# Shaping a minibinder against archaeal pyruvate synthase

The target was pyruvate synthase from Archaea, and the sequence used may represent a single domain of the enzyme.

Target sequence: MKKMLEVRWHGRGGQGVWTASELLARAAISEGKYIQSFPEFGPERMGAPIRAFTRIGNEPIQMHCAVYNPDVVVVIDPSLLKAVPVTEGLNDEGILIVNSKEPPAEIREMLKVERRKIWTVPATEIAIKILNSPITNTAMLGAVARITGIVSLESVEKAVSELFSGSIVEKNIGVIKEAYKEVKSE

The site on the target combined a helical face running from Trp18 to Ile29, a strand from Tyr34 to Pro39, and loops carrying Gly32, Phe41, Glu44 and the stretch from Pro60 to His64. The binder, a helical protein of 65 residues, faced it with helices 2 and 3.

Starting binder: HIMTKKELLKKGRRLAAEAGDPVSKAWAEDIVRQAEELEGNKDEKKRKGLQRMLDLLDLQLKARQ

A model of the two together, with the target as the first chain:
């Protein structure tokens, strides 16, 4: 299959949005896949809405533009659900993954969208429990691995161990594993 | 350590020369073009971003060797 998976990440400045995209890409490299990972370029300030992108495929990726029609949209910061059009360009059969303690039905009602598959994971609550901090970007990686299957959990853990160092490696792996288990579908 | 403009250009041109496929070469050349547009070393955030993209491309090329 020559199909490419395109992921668009939504968050705010300071939340490690591009870092989450990069970790997914690194996991895919370790599985022999081709990748792209890049932020939405432009002025960025702390707290402002920002985007990042990941492409993963089984063949070299010739595109170099932003992801306009993603297969997967990941919302790291739930405040963005009301602030920006997070589902813009999302394929009709695409997947929306939202950091929220609410069930997916509440997200669908809030957004008034059809045909997309909605998943939620309480990544903020998981991050506070395990990291004692609301740093949620790595928890969302666990959700992506579980929901899409594009990379294994083992590959994500390896990517975290290679990019991070010190005591936060084990804690981030813990957050990833918990999020992997706690995803909720419709 | 955030790379200077000169370091970014050097690494980017090296990866472009070492790339074994035209897609990876084009990616490296695009990063080089963006680095050429930098106003010296003023924009630390932009330089860090380009460095991260070069490091990722480097990793992918090594995985293919």
């Amino acid at each position: 299959m020559k199909k490419m998976l395109e992921v668009r990440w939504h968050g705010r400045g300071g939340q490690g949005v591009w870092t989450a995209s990069e970790l997914l890409a690194r996991a895919a490299i370790s599985e022999g896949k081709y990748i792209q990972s890049f932020p939405e370029f432009g002025p960025e300030r702390m707290g402002a809405p920002i985007r990042a992108f990941t492409r993963i495929g089984n063949e070299p990726i010739q595109m170099h533009c932003a992801v306009y029609n993603p297969d997967v949209v990941v919302v790291i910061d739930p405040s963005l659900l009301k602030a920006v059009p997070v589902t813009e360009g999302l394929n009709d059969e695409g997947i929306l993954i939202v950091n929220s303690k609410e069930p997916p039905a509440e997200i669908r009602e809030m957004l008034k969208v059809e045909r997309r598959k909605i998943w939620t994971v309480p990544a903020t609550e998981i991050a506070i429990k395990i990291l004692n901090s609301p740093i949620t970007n790595t928890a969302m990686l666990g959700a992506v691995a579980r929901i899409t299957g594009i990379v294994s959990l083992e590959s994500v853990e390896k990517a975290v161990s290679e990019l991070f160092s010190g005591s936060i490696v084990e804690k981030n792996i813990g957050v990833i594993k918990e999020a992997y288990k706690e995803v909720k579908s419709e | 350590h955030i790379m200077t403009k000169k370091e970014l250009l050097k690494k980017g041109r090296r990866l472009a020369a070492e790339a074994g496929d035209p897609v990876s070469k084009a990616w490296a050349e695009d990063i080089v073009r963006q680095a050429e547009e930098l106003e010296g070393n003023k924009d630390e955030k932009k330089r860090k971003g380009l460095q991260r993209m070069l490091d990722l491309l480097d990793l992918q090329l090594k995985a293919r060797q």

Each trial edited the best design so far, called the template. All structures and outcomes were computed, by predicting each complex and assessing its interface, and none was measured.

## Helix 3 and the target's strand

Trial 1, Q60I, was predicted to perform far worse than the template. The binder's Gln60 had rested against the target's Ile29 and Tyr34 and hydrogen-bonded to the backbone of Ile35. With isoleucine, the binder could not be placed reliably. A hydrocarbon side chain cannot form that bond, which may have helped to position helix 3.

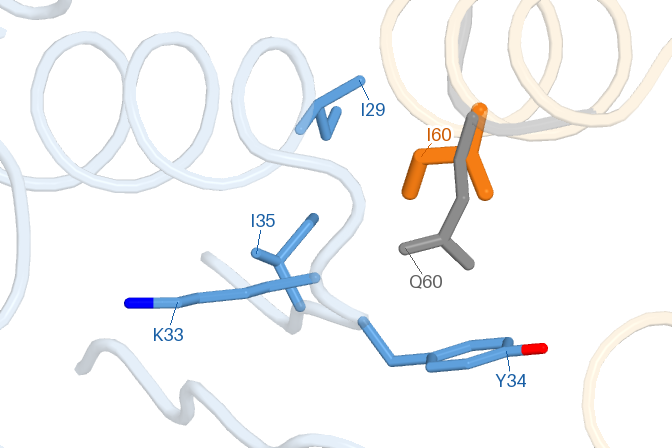
Q60I laid onto the earlier pose, with the old side chain gray, the new one orange, and target residues Ile29, Lys33, Tyr34 and Ile35 blue. Dashes in these pictures mark polar contacts in a single prediction; the text counts only contacts that most of the models share.

In trial 2, the L50Y variant was modelled to engage the target about as strongly as the template did. Neither leucine nor tyrosine made a lasting contact with the target, and the edit was not kept.

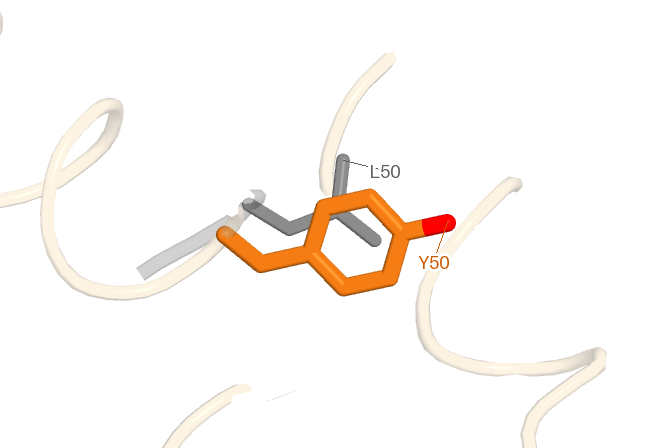
L50Y, with no target residue close enough to be drawn.

## Helix 2 and the target's Pro60 loop

With V23P, in trial 3, predicted recognition of the target was better. The binder's Val23 had touched the target's Pro60, Ile61 and Gln62. Proline kept the contacts with Pro60 and Gln62, and the binder's Asp21 now reached Pro60 too. Proline restricts the backbone and often suits the start of a helix, so it may have steadied this corner. The variant became the template.

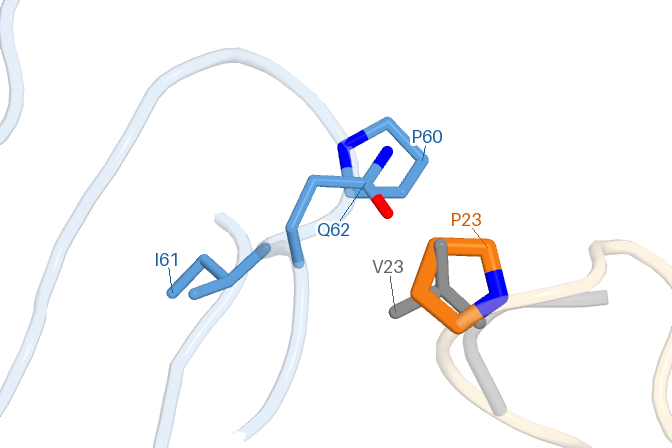
V23P beside the target's Pro60, Ile61 and Gln62.

## Around the target's Trp18 and Phe41

Trial 4, W27V/K45Y/K46Y/R52E, performed far worse than the template in the prediction. Beforehand, the binder's Trp27 lay against the target's Ile35 and Gln36, Lys45 formed a salt bridge with target Glu44, and Lys46 grazed target Phe41. The binder's Arg52 touched the target's Trp18, hydrogen-bonded to Thr19 and paired with Glu22. Afterwards, no dependable arrangement emerged. Placing glutamate near the target's Glu22 could have caused repulsion, but no edit could be blamed individually.

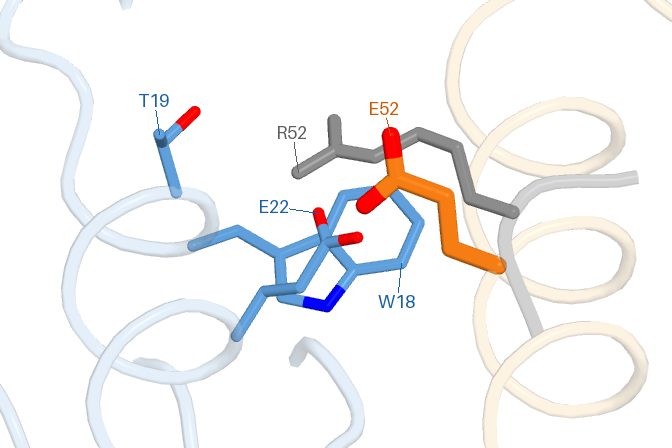
R52E with the target's Trp18, Thr19 and Glu22.

The R52I variant of trial 5 was predicted to engage the target more strongly than the template did. Isoleucine gave up arginine's hydrogen bond and salt bridge but sat against the target's Trp18 and Glu22, while the binder's Leu56 gained a contact with target Ala25. Exposed salt bridges often contribute little because water competes for both charges, so compact hydrophobic packing may have been worth more. R52I was carried forward.

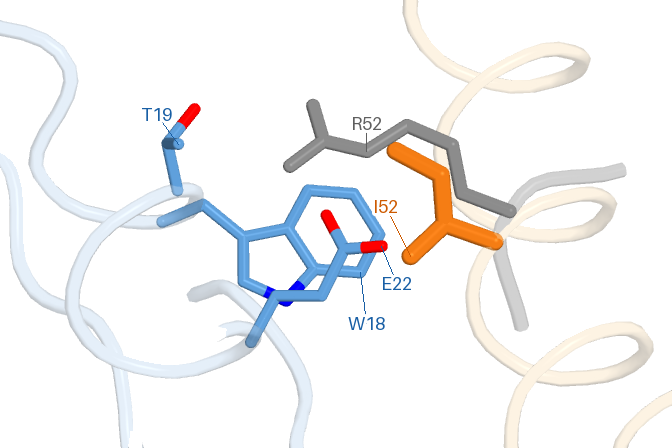
R52I with the target's Trp18, Thr19 and Glu22.

In trial 6, M53Q left computed recognition about the same. The binder's Met53 had touched the target's Phe38 and Phe41, whereas glutamine reached only Phe38. New contacts, from binder Lys48 to target Trp18 and from binder Leu56 to target Ser37, may have offset the loss. The template kept methionine.

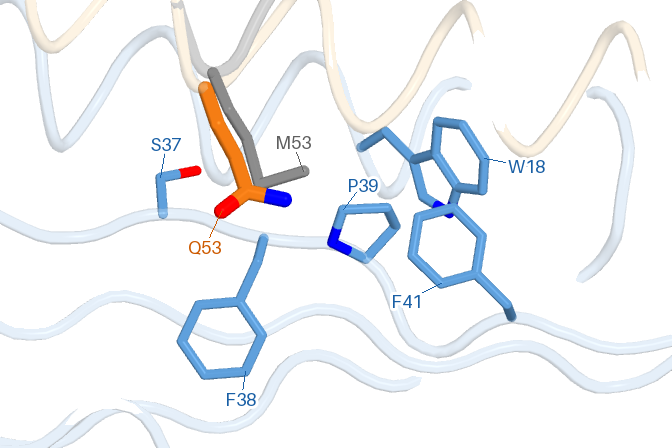
M53Q among the target's Trp18, Ser37, Phe38, Pro39 and Phe41.

The A35V form, in trial 7, was predicted to perform on a par with the template. Neither side chain at this position in binder helix 2 had a steady contact with the target, and the edit was set aside.

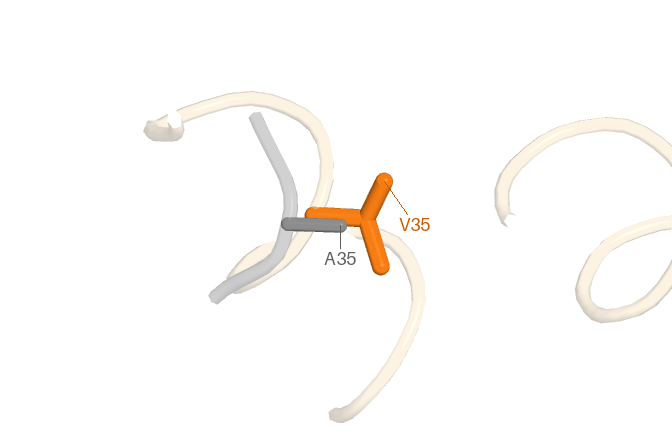
A35V, with no target residue near enough to appear.

In trial 8, A26L/K46R/G49M/L50V was modelled to engage the target far less strongly than the template did. Binder position 26 still touched target His64, position 46 lost target Phe41, and position 50 still had no stable partner. Where the binder's Gly49 had only brushed the target's Trp18 and Phe41, methionine pressed on both and on Pro39. Meanwhile, binder Met53 lost target Phe38, and binder Leu56 lost target Ala25. Bulk at position 49 may have wedged the helix away, although that edit was not tested alone.

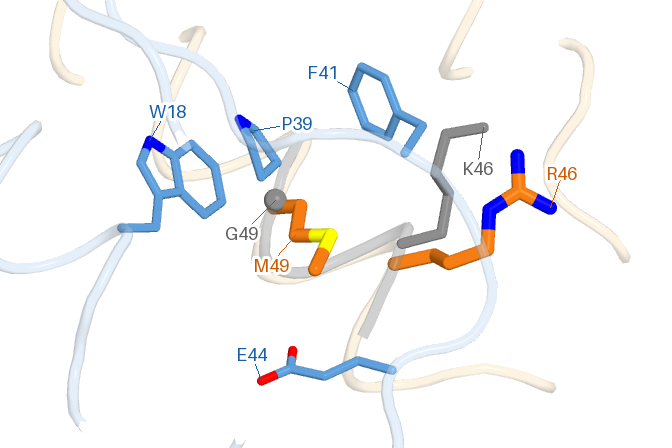
G49M/K46R with the target's Trp18, Pro39, Phe41 and Glu44.

With M53Y, in trial 9, predicted recognition was far poorer. Tyrosine kept the target's Phe38 but exchanged Phe41 for Ser37, and the binder's Lys45 gained packing against target Glu44. Glutamine had also lost the Phe41 contact without harm, so the likelier problem was fitting a broad, rigid ring where slender, flexible chains had been accepted.

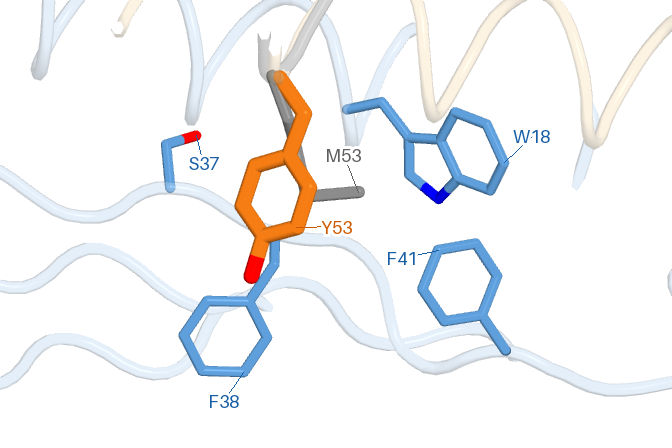
M53Y with the target's Trp18, Ser37, Phe38 and Phe41.

## Position 50 on the binder's helix 3

Trial 10, L50E, was computed to perform far worse than the template. The binder's Leu50 had no consistent contact with the target, yet with glutamate the arrangement of the complex became uncertain. A charge here may have disturbed the binder's own packing.

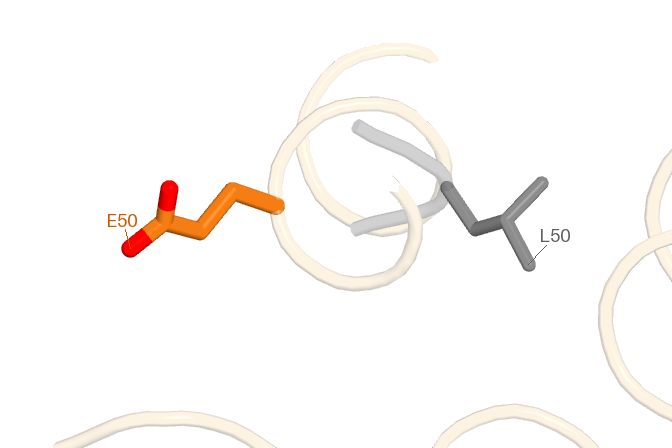
L50E laid onto the earlier pose, with no target residue close enough to be drawn.

The L50G variant of trial 11 was predicted to engage the target less strongly than the template did. The contacts did not explain this: position 50 still had no steady partner, and binder Pro23 even gained target Ile61. Glycine removes side-chain packing and tends to loosen helices. Together with the glutamate and tyrosine results, this suggested that a large, uncharged residue supported the fold.

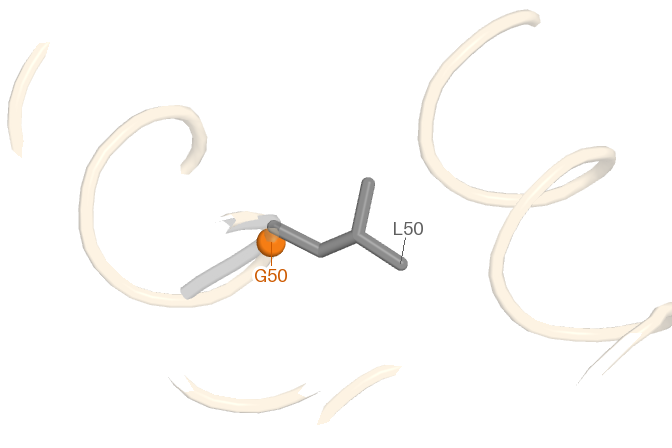
L50G, with no target residue within drawing range.

## Across both binder helices

In trial 12, P23H/W27F/G49Y/R64I made modelled recognition far poorer. In the template, binder Pro23 met the target's Pro60 and Gln62, binder Trp27 met Ile35, Gln36 and His64, and binder Gly49 skimmed Trp18 and Phe41. The binder's Arg64 hydrogen-bonded to the target's Gly32 backbone and to Tyr34, against which it also rested. The variant could not be positioned with confidence. Lost hydrogen bonds and crowding at position 49 were both plausible causes, but could not be separated.

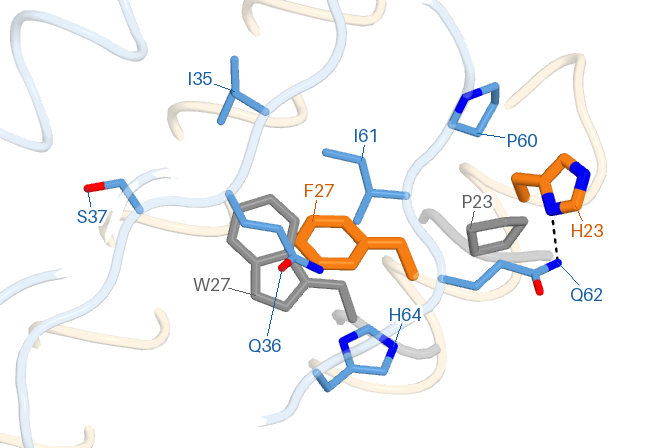
P23H/W27F with the target's Ile35, Gln36, Ser37, Pro60, Ile61, Gln62 and His64.

Trial 13, W27M/Q34Y/G49V/Q60E, was predicted to perform far worse than the template. The binder's Met27 kept target Gln36 but lost Ile35 and His64, and binder position 34 lost its faint touch on target Phe41. Binder Val49 lay against the target's Trp18, Pro39 and Phe41, while Glu60 preserved glutamine's contacts. Elsewhere, binder Arg64 gained a hydrogen bond to the target's Lys33 backbone, but Lys45 lost its salt bridge to target Glu44 and Lys46 lost target Phe41. As in trial 8, filling position 49 coincided with losses nearby, though the other edits may have mattered as much.

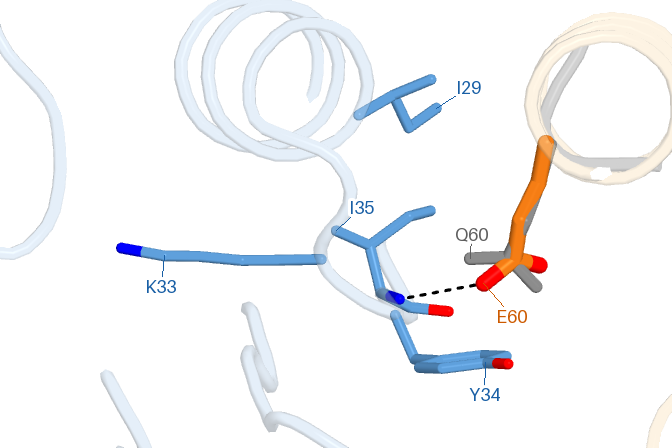
Q60E with the target's Ile29, Lys33, Tyr34 and Ile35.

In trial 14, the L59V variant was computed to engage the target less strongly than the template did. Both side chains touched the target's Ile29, and the binder's Lys45, Lys48 and Leu56 gained packing against the target's Glu44, Trp18 and Ser37, respectively. The contacts therefore did not account for the decline. Valine's shorter reach and weaker preference for helices offered a possible reason.

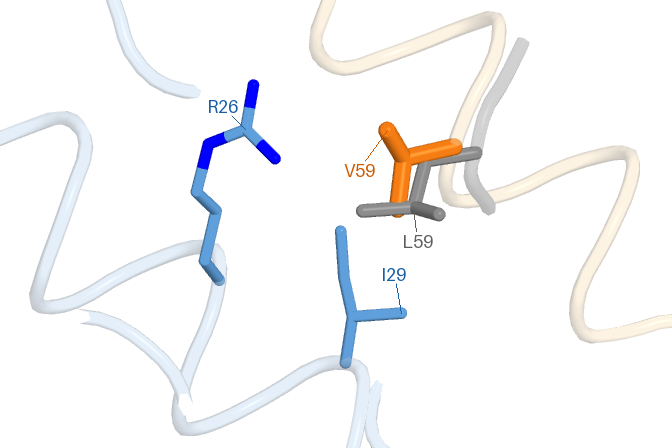
L59V beside the target's Arg26 and Ile29.

With I2V/A26R/L50Y/M53Q, in trial 15, predicted recognition was better. The binder's new Arg26 kept alanine's contact with target His64 and added a hydrogen bond to target Gln62, which binder Pro23 no longer touched. Binder Tyr50 now rested on target Phe41, while Gln53 released that ring and kept target Phe38. Binder Lys45 gained packing against target Glu44, and position 2 had no steady contact before or after.

L50Y and M53Q had each been roughly neutral alone, the former on an earlier template. Together they may have shared out the two rings that methionine had covered, or the new hydrogen bond may have supplied the gain. All four edits entered the template.

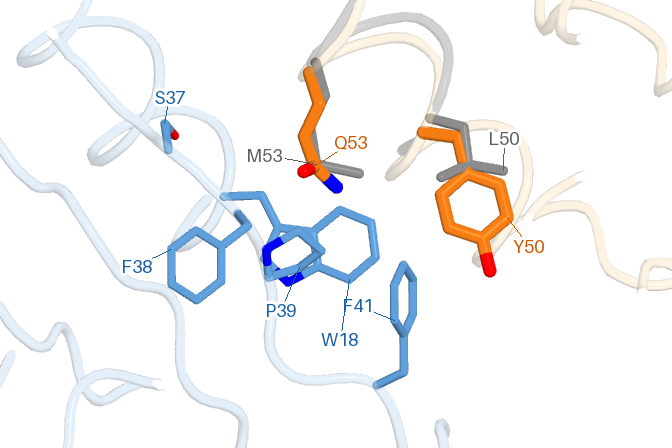
M53Q/L50Y among the target's Trp18, Ser37, Phe38, Pro39 and Phe41.

Trial 16, R26H/Y50F/L59Y/Q60M, was predicted to perform far worse than the template. Binder Arg26 had held the target's Gln62 and His64, binder Tyr50 its Phe41, binder Leu59 its Arg26 and Ile29, and binder Gln60 its Ile29, Tyr34 and Ile35 backbone. No trustworthy placement was found for the variant. Methionine, like isoleucine in trial 1, lacked glutamine's hydrogen-bonding group, but any of the edits could have contributed.

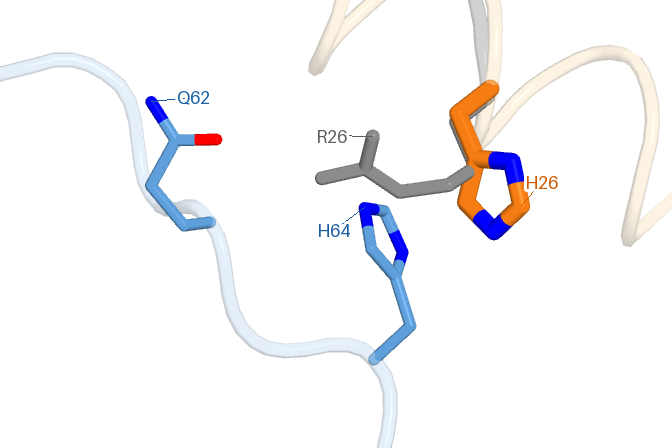
R26H laid onto the earlier pose, with the target's Gln62 and His64.

## The interface as a whole

The best design came from trial 15. It carried I2V/V23P/A26R/L50Y/R52I/M53Q and was predicted to be far better than the starting binder, with a confidently modelled interface.

Final binder: HVMTKKELLKKGRRLAAEAGDPPSKRWAEDIVRQAEELEGNKDEKKRKGYQIQLDLLDLQLKARQ

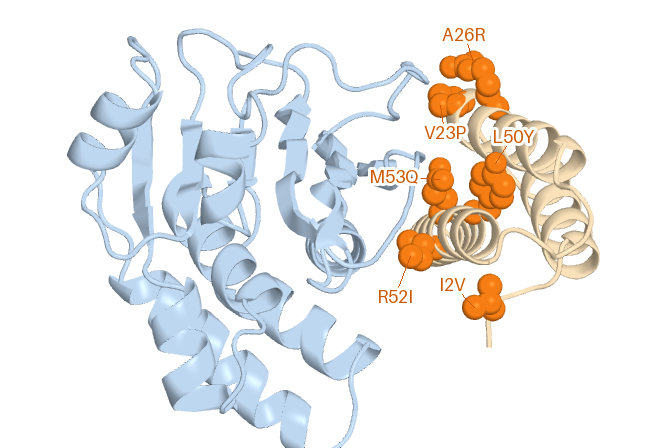
The final complex, with the target pale blue, the binder pale orange and the side chains that differ from the start as orange spheres.

On binder helix 3, the predictions favored aliphatic side chains along the target's helix: Ile52 against target Trp18 and Glu22, Leu56 against target Ala25, and Leu59 against target Ile29. They also favored a hydrogen-bonding residue at position 60, where glutamine reached the target's backbone, as did the neighboring Arg64. The target's Phe38 and Phe41 were best served by a flexible chain at binder position 53 and a large, uncharged one at 50. On binder helix 2, the favored design presented Pro23, Arg26 and Trp27 to the target's Pro60 loop and strand, although only proline's benefit was isolated.

The predictions disfavored isoleucine at binder position 60, tyrosine at 53, valine at 59, and glutamate or glycine at 50. Less certainly, because the evidence came from combined edits, they also argued against an acid at 52, a smaller residue at 27, or added bulk in place of Gly49.